Q: The target is a DUF1653 domain-containing protein from the Terrabacteria group: MREIEENKTYRHFKGNVYKVLFIGNDSEKTDENGNPVKVVIYKSNHDGKIWVRPYDNFISKVDKEKYPSAEQEYRFEMVD

The starting binder is an antibody Fv: VH: DVQLQESGPSLVKPSQTLSLTCSVTGDSITTNGYSWIRKFPGNRLEYMGYVNDEGNSFYNPSLKSRISITRDTSKNQYYLDLNSVTTEDTATYYCANFLLYYWGQGTLVTVSA VL: DIVLTQSPATLSVTPGNSVSLSCRASQSVLKLLHWYQQKSHESPRLLIKAASTLASGIPSRFSGSGSGTDFTLSINSVETEDFGMYFCQQSFNYPLTFGGGTKLEIK

In silico complex, binder last:
């Protein structure tokens, strides 16, 4: 539904800002259709750490039951 | 409905540790991050650092490891410790949420002999 | 650190007139630039988030514009309650930094 763009800046719903470096594939995990699990590799603006998470998690909506005060609809939203 | 309240001493002697508490009501510190900011005489604002919802902290390098920001989730409070203070640390200290949407009232801390 | 330079330092205005306040960043902060009002003896109040989004409860006479390095806060038809200090703040990089402020005062 949403497409994530490399080299674009995204705000996490908790407020930190990240740059997506790469969209990649997990070399050892596949989804139920046999495709490699896609991952997003991203870098924190606040401390420079490089993170990875599954693509489907990256594009997902905020769990409003757990975080009812969150103003953002999606866990990550582009700011560029 | 989220409210933040600073508490602690208004006067601290040089070389001592300045210790402040921020009490949070209307929100859980386990689902949001919180920050300390100070305003010097002359209207200069300085971001001091934060503690995130997992208990991990970031500190402004300008404070050169004199700063510690911690929390107690059972009390829904977070804390500022600033070591080895000088008169240059005289400021109004504010707690705020991570996004700086909500600020406490602020507390003036004077550092003097 | 990203330096935010606000101008003018002081702005005198007759109520009913419109004003614009400037904030310039030392490098691009995209749209991650926010505006605050602080009146005497009060804590800062968020006015504008992300360059142009009006914060909840803020009158529509306030507006923001800009991206990258040049940002403007506009107040259409200034009211007496608007006098005080205005600060910009960036959330692009840490540490978060604030501008030096613009004092809005009655002419």

Where do they meet?

A: Every structure and binding effect here is computed rather than measured. Binder residues are marked HC (heavy chain) or LC (light chain) and numbered sequentially along each chain; unmarked residues are the target's.

HC Phe98 lies against Lys14, Gly15 and Asn16, and HC Asp53 forms a salt bridge with Lys14. HC Tyr101 and LC Lys49 meet Glu71, while LC Leu32 covers Val17 and Val79.

Q: Does changing HC phenylalanine 98 to leucine and LC leucine 30 to glutamine gain or lose affinity?

A: It loses predicted affinity, so the start remains the working design. HC Phe98 had covered Lys14 through Asn16, and LC Leu30 had rested on Thr9 and Asp80. The variant cannot be placed reliably, leaving the cause unclear.

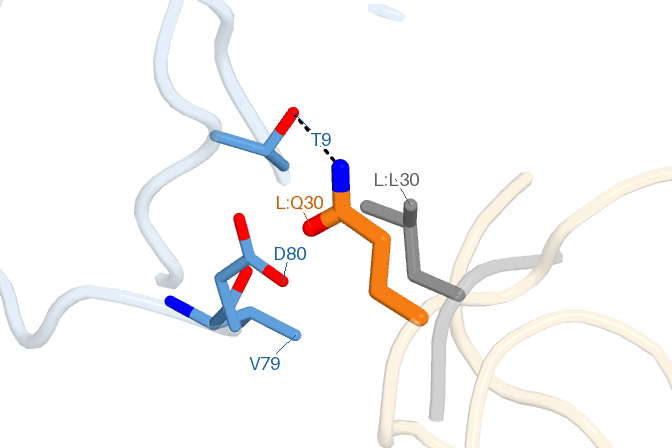
LC leucine 30 to glutamine near Thr9, Val79 and Asp80, with the old side chain gray, the new orange and target residues blue. These views use one predicted model apiece and draw its polar contacts as dashes; only those that persist from model to model count as bonds in the text.

Q: Good or bad for binding: LC leucine 30 to alanine with LC alanine 50 to glutamine?

A: Good, by prediction, and both edits enter the working design. LC Ala30 sits against Val79 and Asp80 instead of Thr9 and Asp80. LC Gln50 grazes Arg11 and Val79, where alanine had no stable contact.

LC Lys31 gains a backbone-to-backbone hydrogen bond with Val79, although some HC packing and LC Phe92's bond to Asn45 disappear. The smaller LC Ala30 may let its loop settle closer, but neither edit is tested alone.

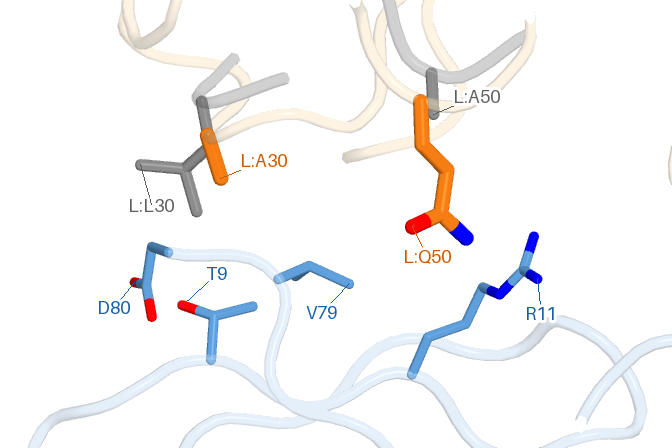
LC leucine 30 to alanine and LC alanine 50 to glutamine, with Thr9, Arg11, Val79 and Asp80.

Q: Does HC phenylalanine 98 to arginine make binding tighter?

A: Yes, modelled binding is tighter, and the edit is kept. Packing against Lys14 and Gly15 gives way to hydrogen bonds with Asn16 and the Lys14 backbone. Arginine's long reach and hydrogen-bond donors probably suit this polar patch. HC Tyr101 also gains a bond to Arg11, and LC Phe92 settles against Asn45.

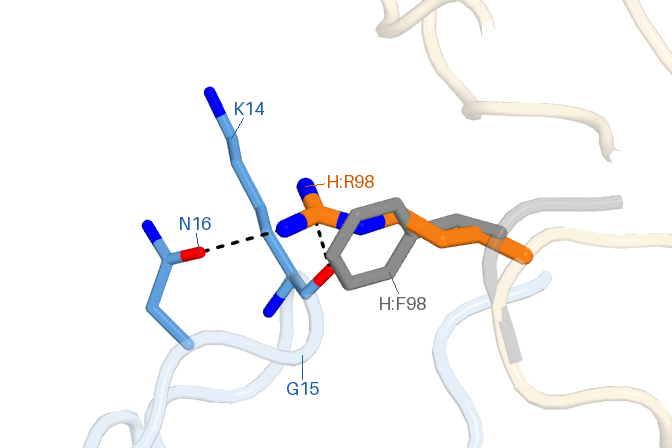
HC phenylalanine 98 to arginine beside Lys14, Gly15 and Asn16.

Q: Does HC asparagine 32 to serine with HC tyrosine 101 to serine hurt binding?

A: No, the pair is predicted to help, and both carry forward. HC Ser32 only brushes Ser69, where asparagine made a hydrogen bond. HC Ser101 trades tyrosine's Arg11 bond and Glu71 packing for a hydrogen bond to Glu71, and HC Asn97 gains one too. Supplying that carboxylate with donors may outweigh the losses.

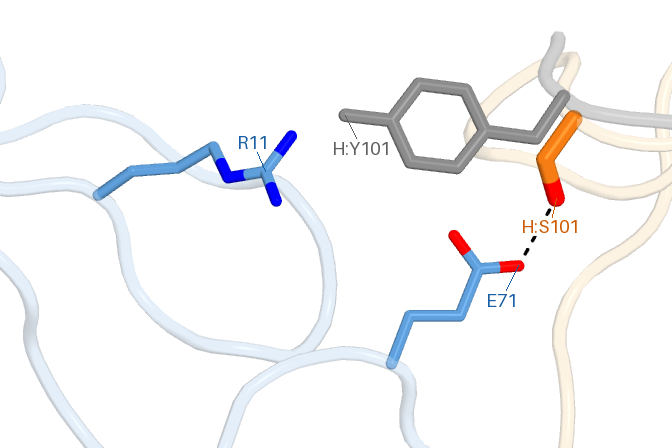
HC tyrosine 101 to serine with Arg11 and Glu71.

Q: Is affinity gained or lost with HC tyrosine 34 to phenylalanine and LC tyrosine 94 to methionine?

A: Neither; computed affinity is about the same, and the working design stands. HC residue 34 makes no lasting contact either way. LC Met94 rests more fully on His46 than tyrosine did, while LC Phe92 loses its packing against Asn45.

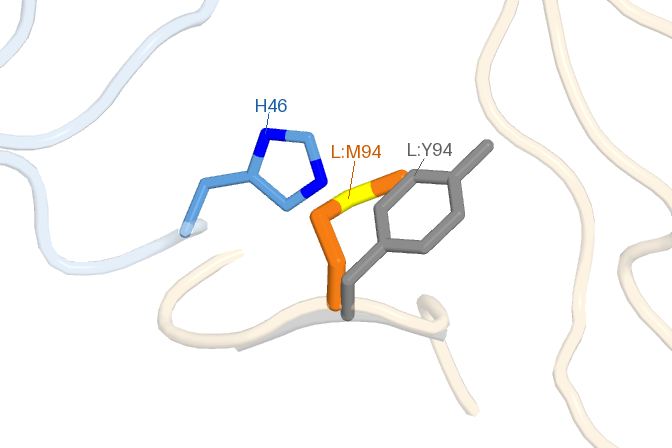
LC tyrosine 94 to methionine beside His46.

Q: Is LC lysine 31 to glutamate with LC serine 91 to aspartate good or bad?

A: Neither, in the prediction, so they are not kept. LC Glu31 preserves the packing and backbone bond with Val79. LC Asp91 replaces a light touch on Val17 with a salt bridge to Arg11. That gain may be offset as HC Arg98 loses its Lys14 bond and HC Leu99 its Arg11 packing.

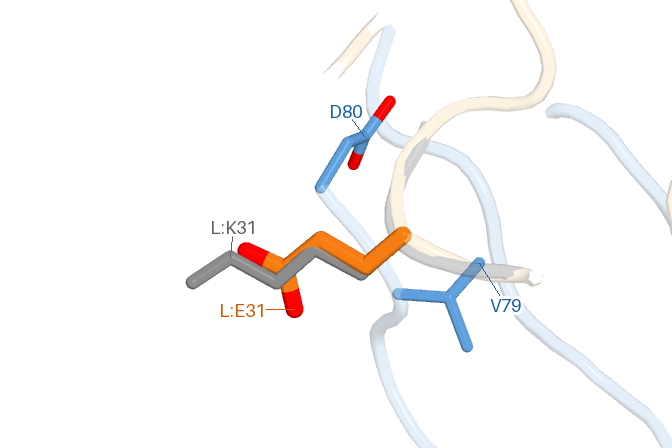
LC lysine 31 to glutamate near Val79 and Asp80.

Q: Does the trial of HC isoleucine 29 to valine and HC asparagine 56 to aspartate tighten binding?

A: No, predicted binding is essentially unchanged, and neither is adopted. Both positions lack steady target contact before and after, which probably explains it.

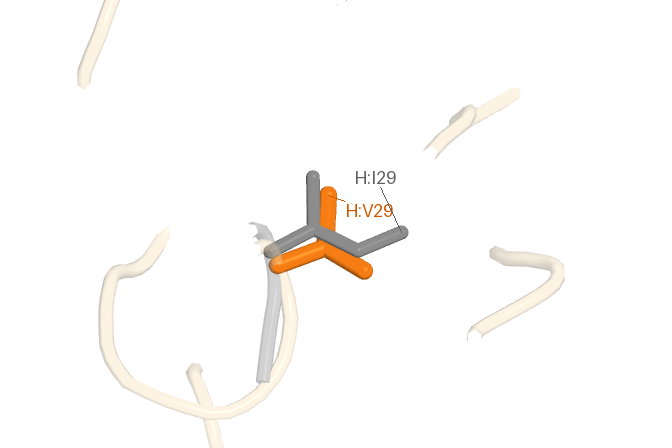
HC isoleucine 29 to valine, with no target residue close enough to draw.

Q: Does binding suffer from HC serine 32 to aspartate with LC lysine 31 to alanine?

A: Yes, modelled binding is far weaker, and both are dropped. HC Asp32 loses serine's faint contact with Ser69. LC Ala31 keeps the backbone bond to Val79 but no longer packs there, and Glu71 loses its contacts with HC Asn97 and HC Leu99. Lost packing or an added negative charge near the Glu71 loop could be responsible.

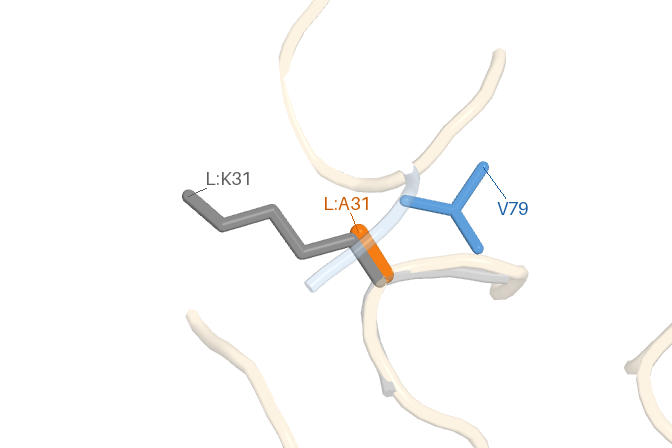
LC lysine 31 to alanine beside Val79.

Q: Does affinity rise or fall with HC arginine 98 to phenylalanine and LC leucine 32 to isoleucine?

A: Predicted affinity falls sharply, so the working design stays. HC Phe98 lies against Lys14 through Asn16 without arginine's hydrogen bonds, while LC Ile32 still covers Val17 and Val79. HC Asn97 and HC Leu99 lose their contacts, though LC Lys49 gains a salt bridge to Glu71 and LC Tyr94 meets His46. The earlier single edit points to losing arginine as one cause, but isoleucine may contribute.

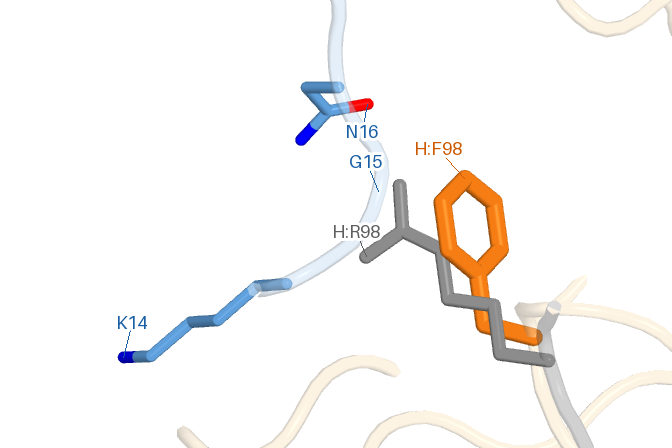
HC arginine 98 to phenylalanine with Lys14, Gly15 and Asn16.

Q: Good or bad: HC aspartate 53 to glutamate with LC leucine 32 to phenylalanine?

A: Very bad for computed binding, and neither is retained. The original residues supplied the Lys14 salt bridge and the packing on Val17 and Val79. Larger side chains may not fit, but there is no dependable model of this complex to confirm that.

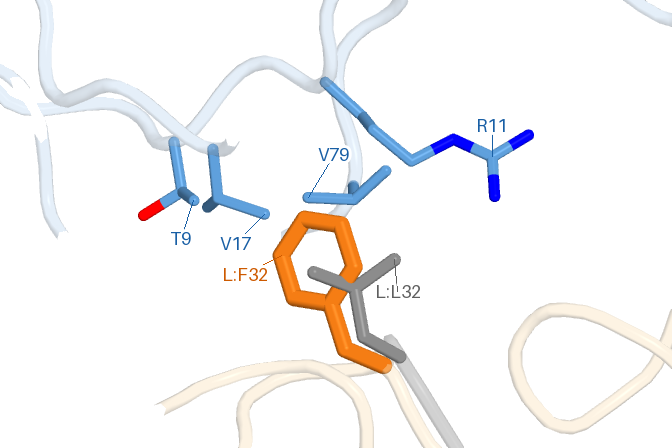
LC leucine 32 to phenylalanine, overlaid on the earlier design's pose, with Thr9, Arg11, Val17 and Val79.

Q: Is binding tighter with HC serine 32 to histidine and LC serine 91 to methionine?

A: No, it is expected to be weaker, and both are set aside. HC His32 makes fuller contact with Ser69. LC Met91 skims Val17, as serine did, and also Arg11, which loses its packing with HC Leu99. These contacts do not clearly explain the decline.

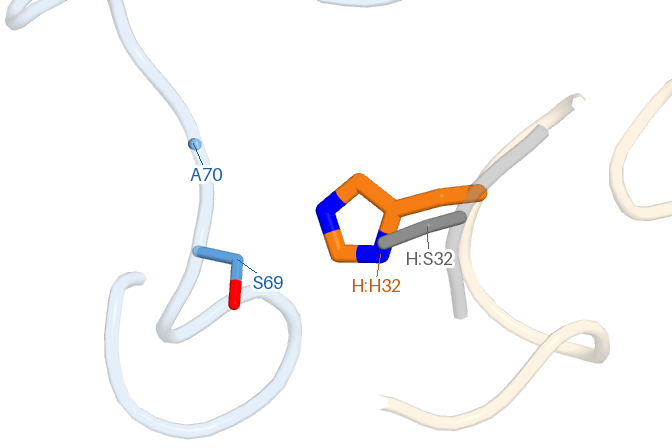
HC serine 32 to histidine near Ser69 and Ala70.

Q: Does HC arginine 98 to glycine with LC phenylalanine 92 to alanine hurt?

A: Yes, it greatly weakens predicted binding, and the pair is discarded. HC Arg98 had bonded to Lys14 and Asn16, while LC Phe92 held Asn45 through packing and a backbone bond. Removing both large side chains plausibly strips away support, though the variant's placement is uncertain.

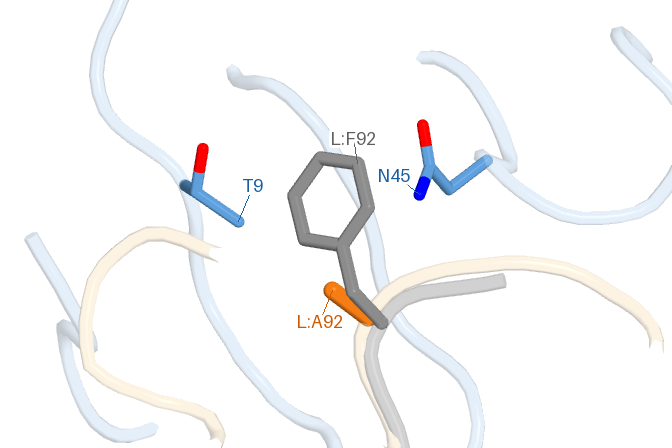
LC phenylalanine 92 to alanine, overlaid on the earlier design's pose, with Thr9 and Asn45.

Q: Does HC serine 101 to asparagine with LC lysine 31 to methionine gain or lose affinity?

A: It loses modelled affinity, so neither carries forward. HC Asn101 still bonds to Glu71, and LC Met31 keeps the Val79 contacts. However, HC Asn97 loses its Glu71 bond, and HC Leu99 its packing against Arg11 and Glu71. The larger asparagine may unsettle its neighbours, although the edits are not separated.

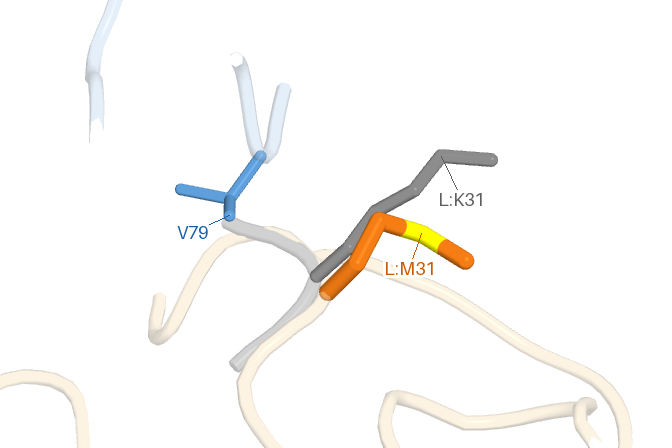
LC lysine 31 to methionine beside Val79.

Q: Are HC arginine 98 to lysine and HC leucine 99 to alanine good or bad together?

A: Neither; predicted binding holds about level, and the working design is unchanged. HC Lys98 keeps the bond to the Lys14 backbone but not to Asn16. HC Ala99 only grazes Arg11 and Glu71, where leucine packed, and HC Asn97 loses its Glu71 bond. A long, positive donor may be enough here, and losing those neighbouring contacts apparently need not be costly.

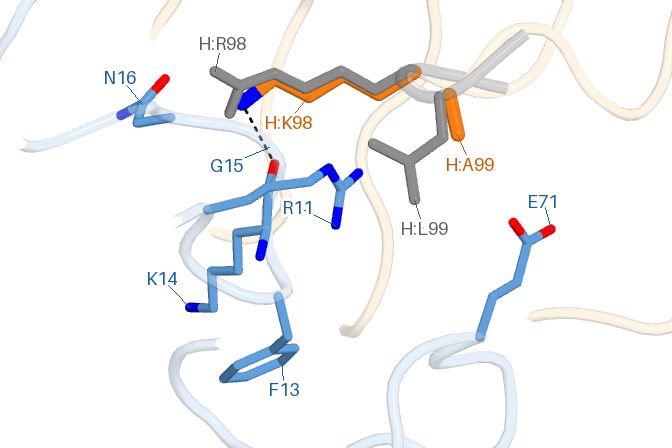
HC arginine 98 to lysine and HC leucine 99 to alanine, with Arg11, Lys14, Asn16 and Glu71.

Q: Does LC tyrosine 94 to methionine alone give tighter binding?

A: No, computed binding is essentially unchanged, and the edit is left out. Methionine again turns a slight touch on His46 into packing, perhaps offset by HC Arg98 losing its bond to the Lys14 backbone.

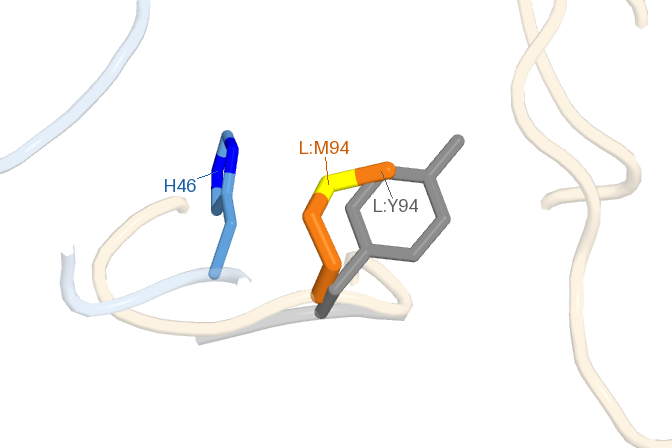
LC tyrosine 94 to methionine with His46.

Q: Which design comes out best overall?

A: The working design, with HC Ser32, Arg98 and Ser101 and LC Ala30 and Gln50: VH: DVQLQESGPSLVKPSQTLSLTCSVTGDSITTSGYSWIRKFPGNRLEYMGYVNDEGNSFYNPSLKSRISITRDTSKNQYYLDLNSVTTEDTATYYCANRLLSYWGQGTLVTVSA VL: DIVLTQSPATLSVTPGNSVSLSCRASQSVAKLLHWYQQKSHESPRLLIKQASTLASGIPSRFSGSGSGTDFTLSINSVETEDFGMYFCQQSFNYPLTFGGGTKLEIK

It is predicted to bind far better than the start, with moderate confidence in the modelled interface.

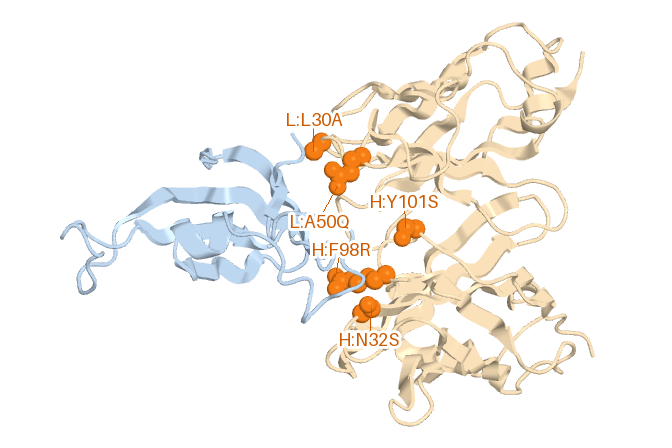
The final complex, with the target pale blue, the binder pale orange and side chains that differ from the start as orange spheres.

Q: What does this target want from a binder?

A: The predictions favor a long, positive hydrogen-bond donor at HC 98, facing the Lys14 backbone and Asn16; arginine there is the only gain traced to a single edit. They also favor small residues at HC 32, HC 101 and LC 30, with HC Ser101 bonding to Glu71, though that evidence comes from paired edits.

The favored interface retains HC Asp53 against Lys14, aliphatic LC Leu32 over Val17 and Val79, aromatic LC Phe92 at Asn45, and the LC 31 backbone bond to Val79. Extra contact with His46 or Arg11 does not by itself ensure a predicted gain. The combinations to avoid are those that remove the donor at HC 98, enlarge HC 53 and LC 32 together, or put bulkier residues in place of HC Ser32 or HC Ser101.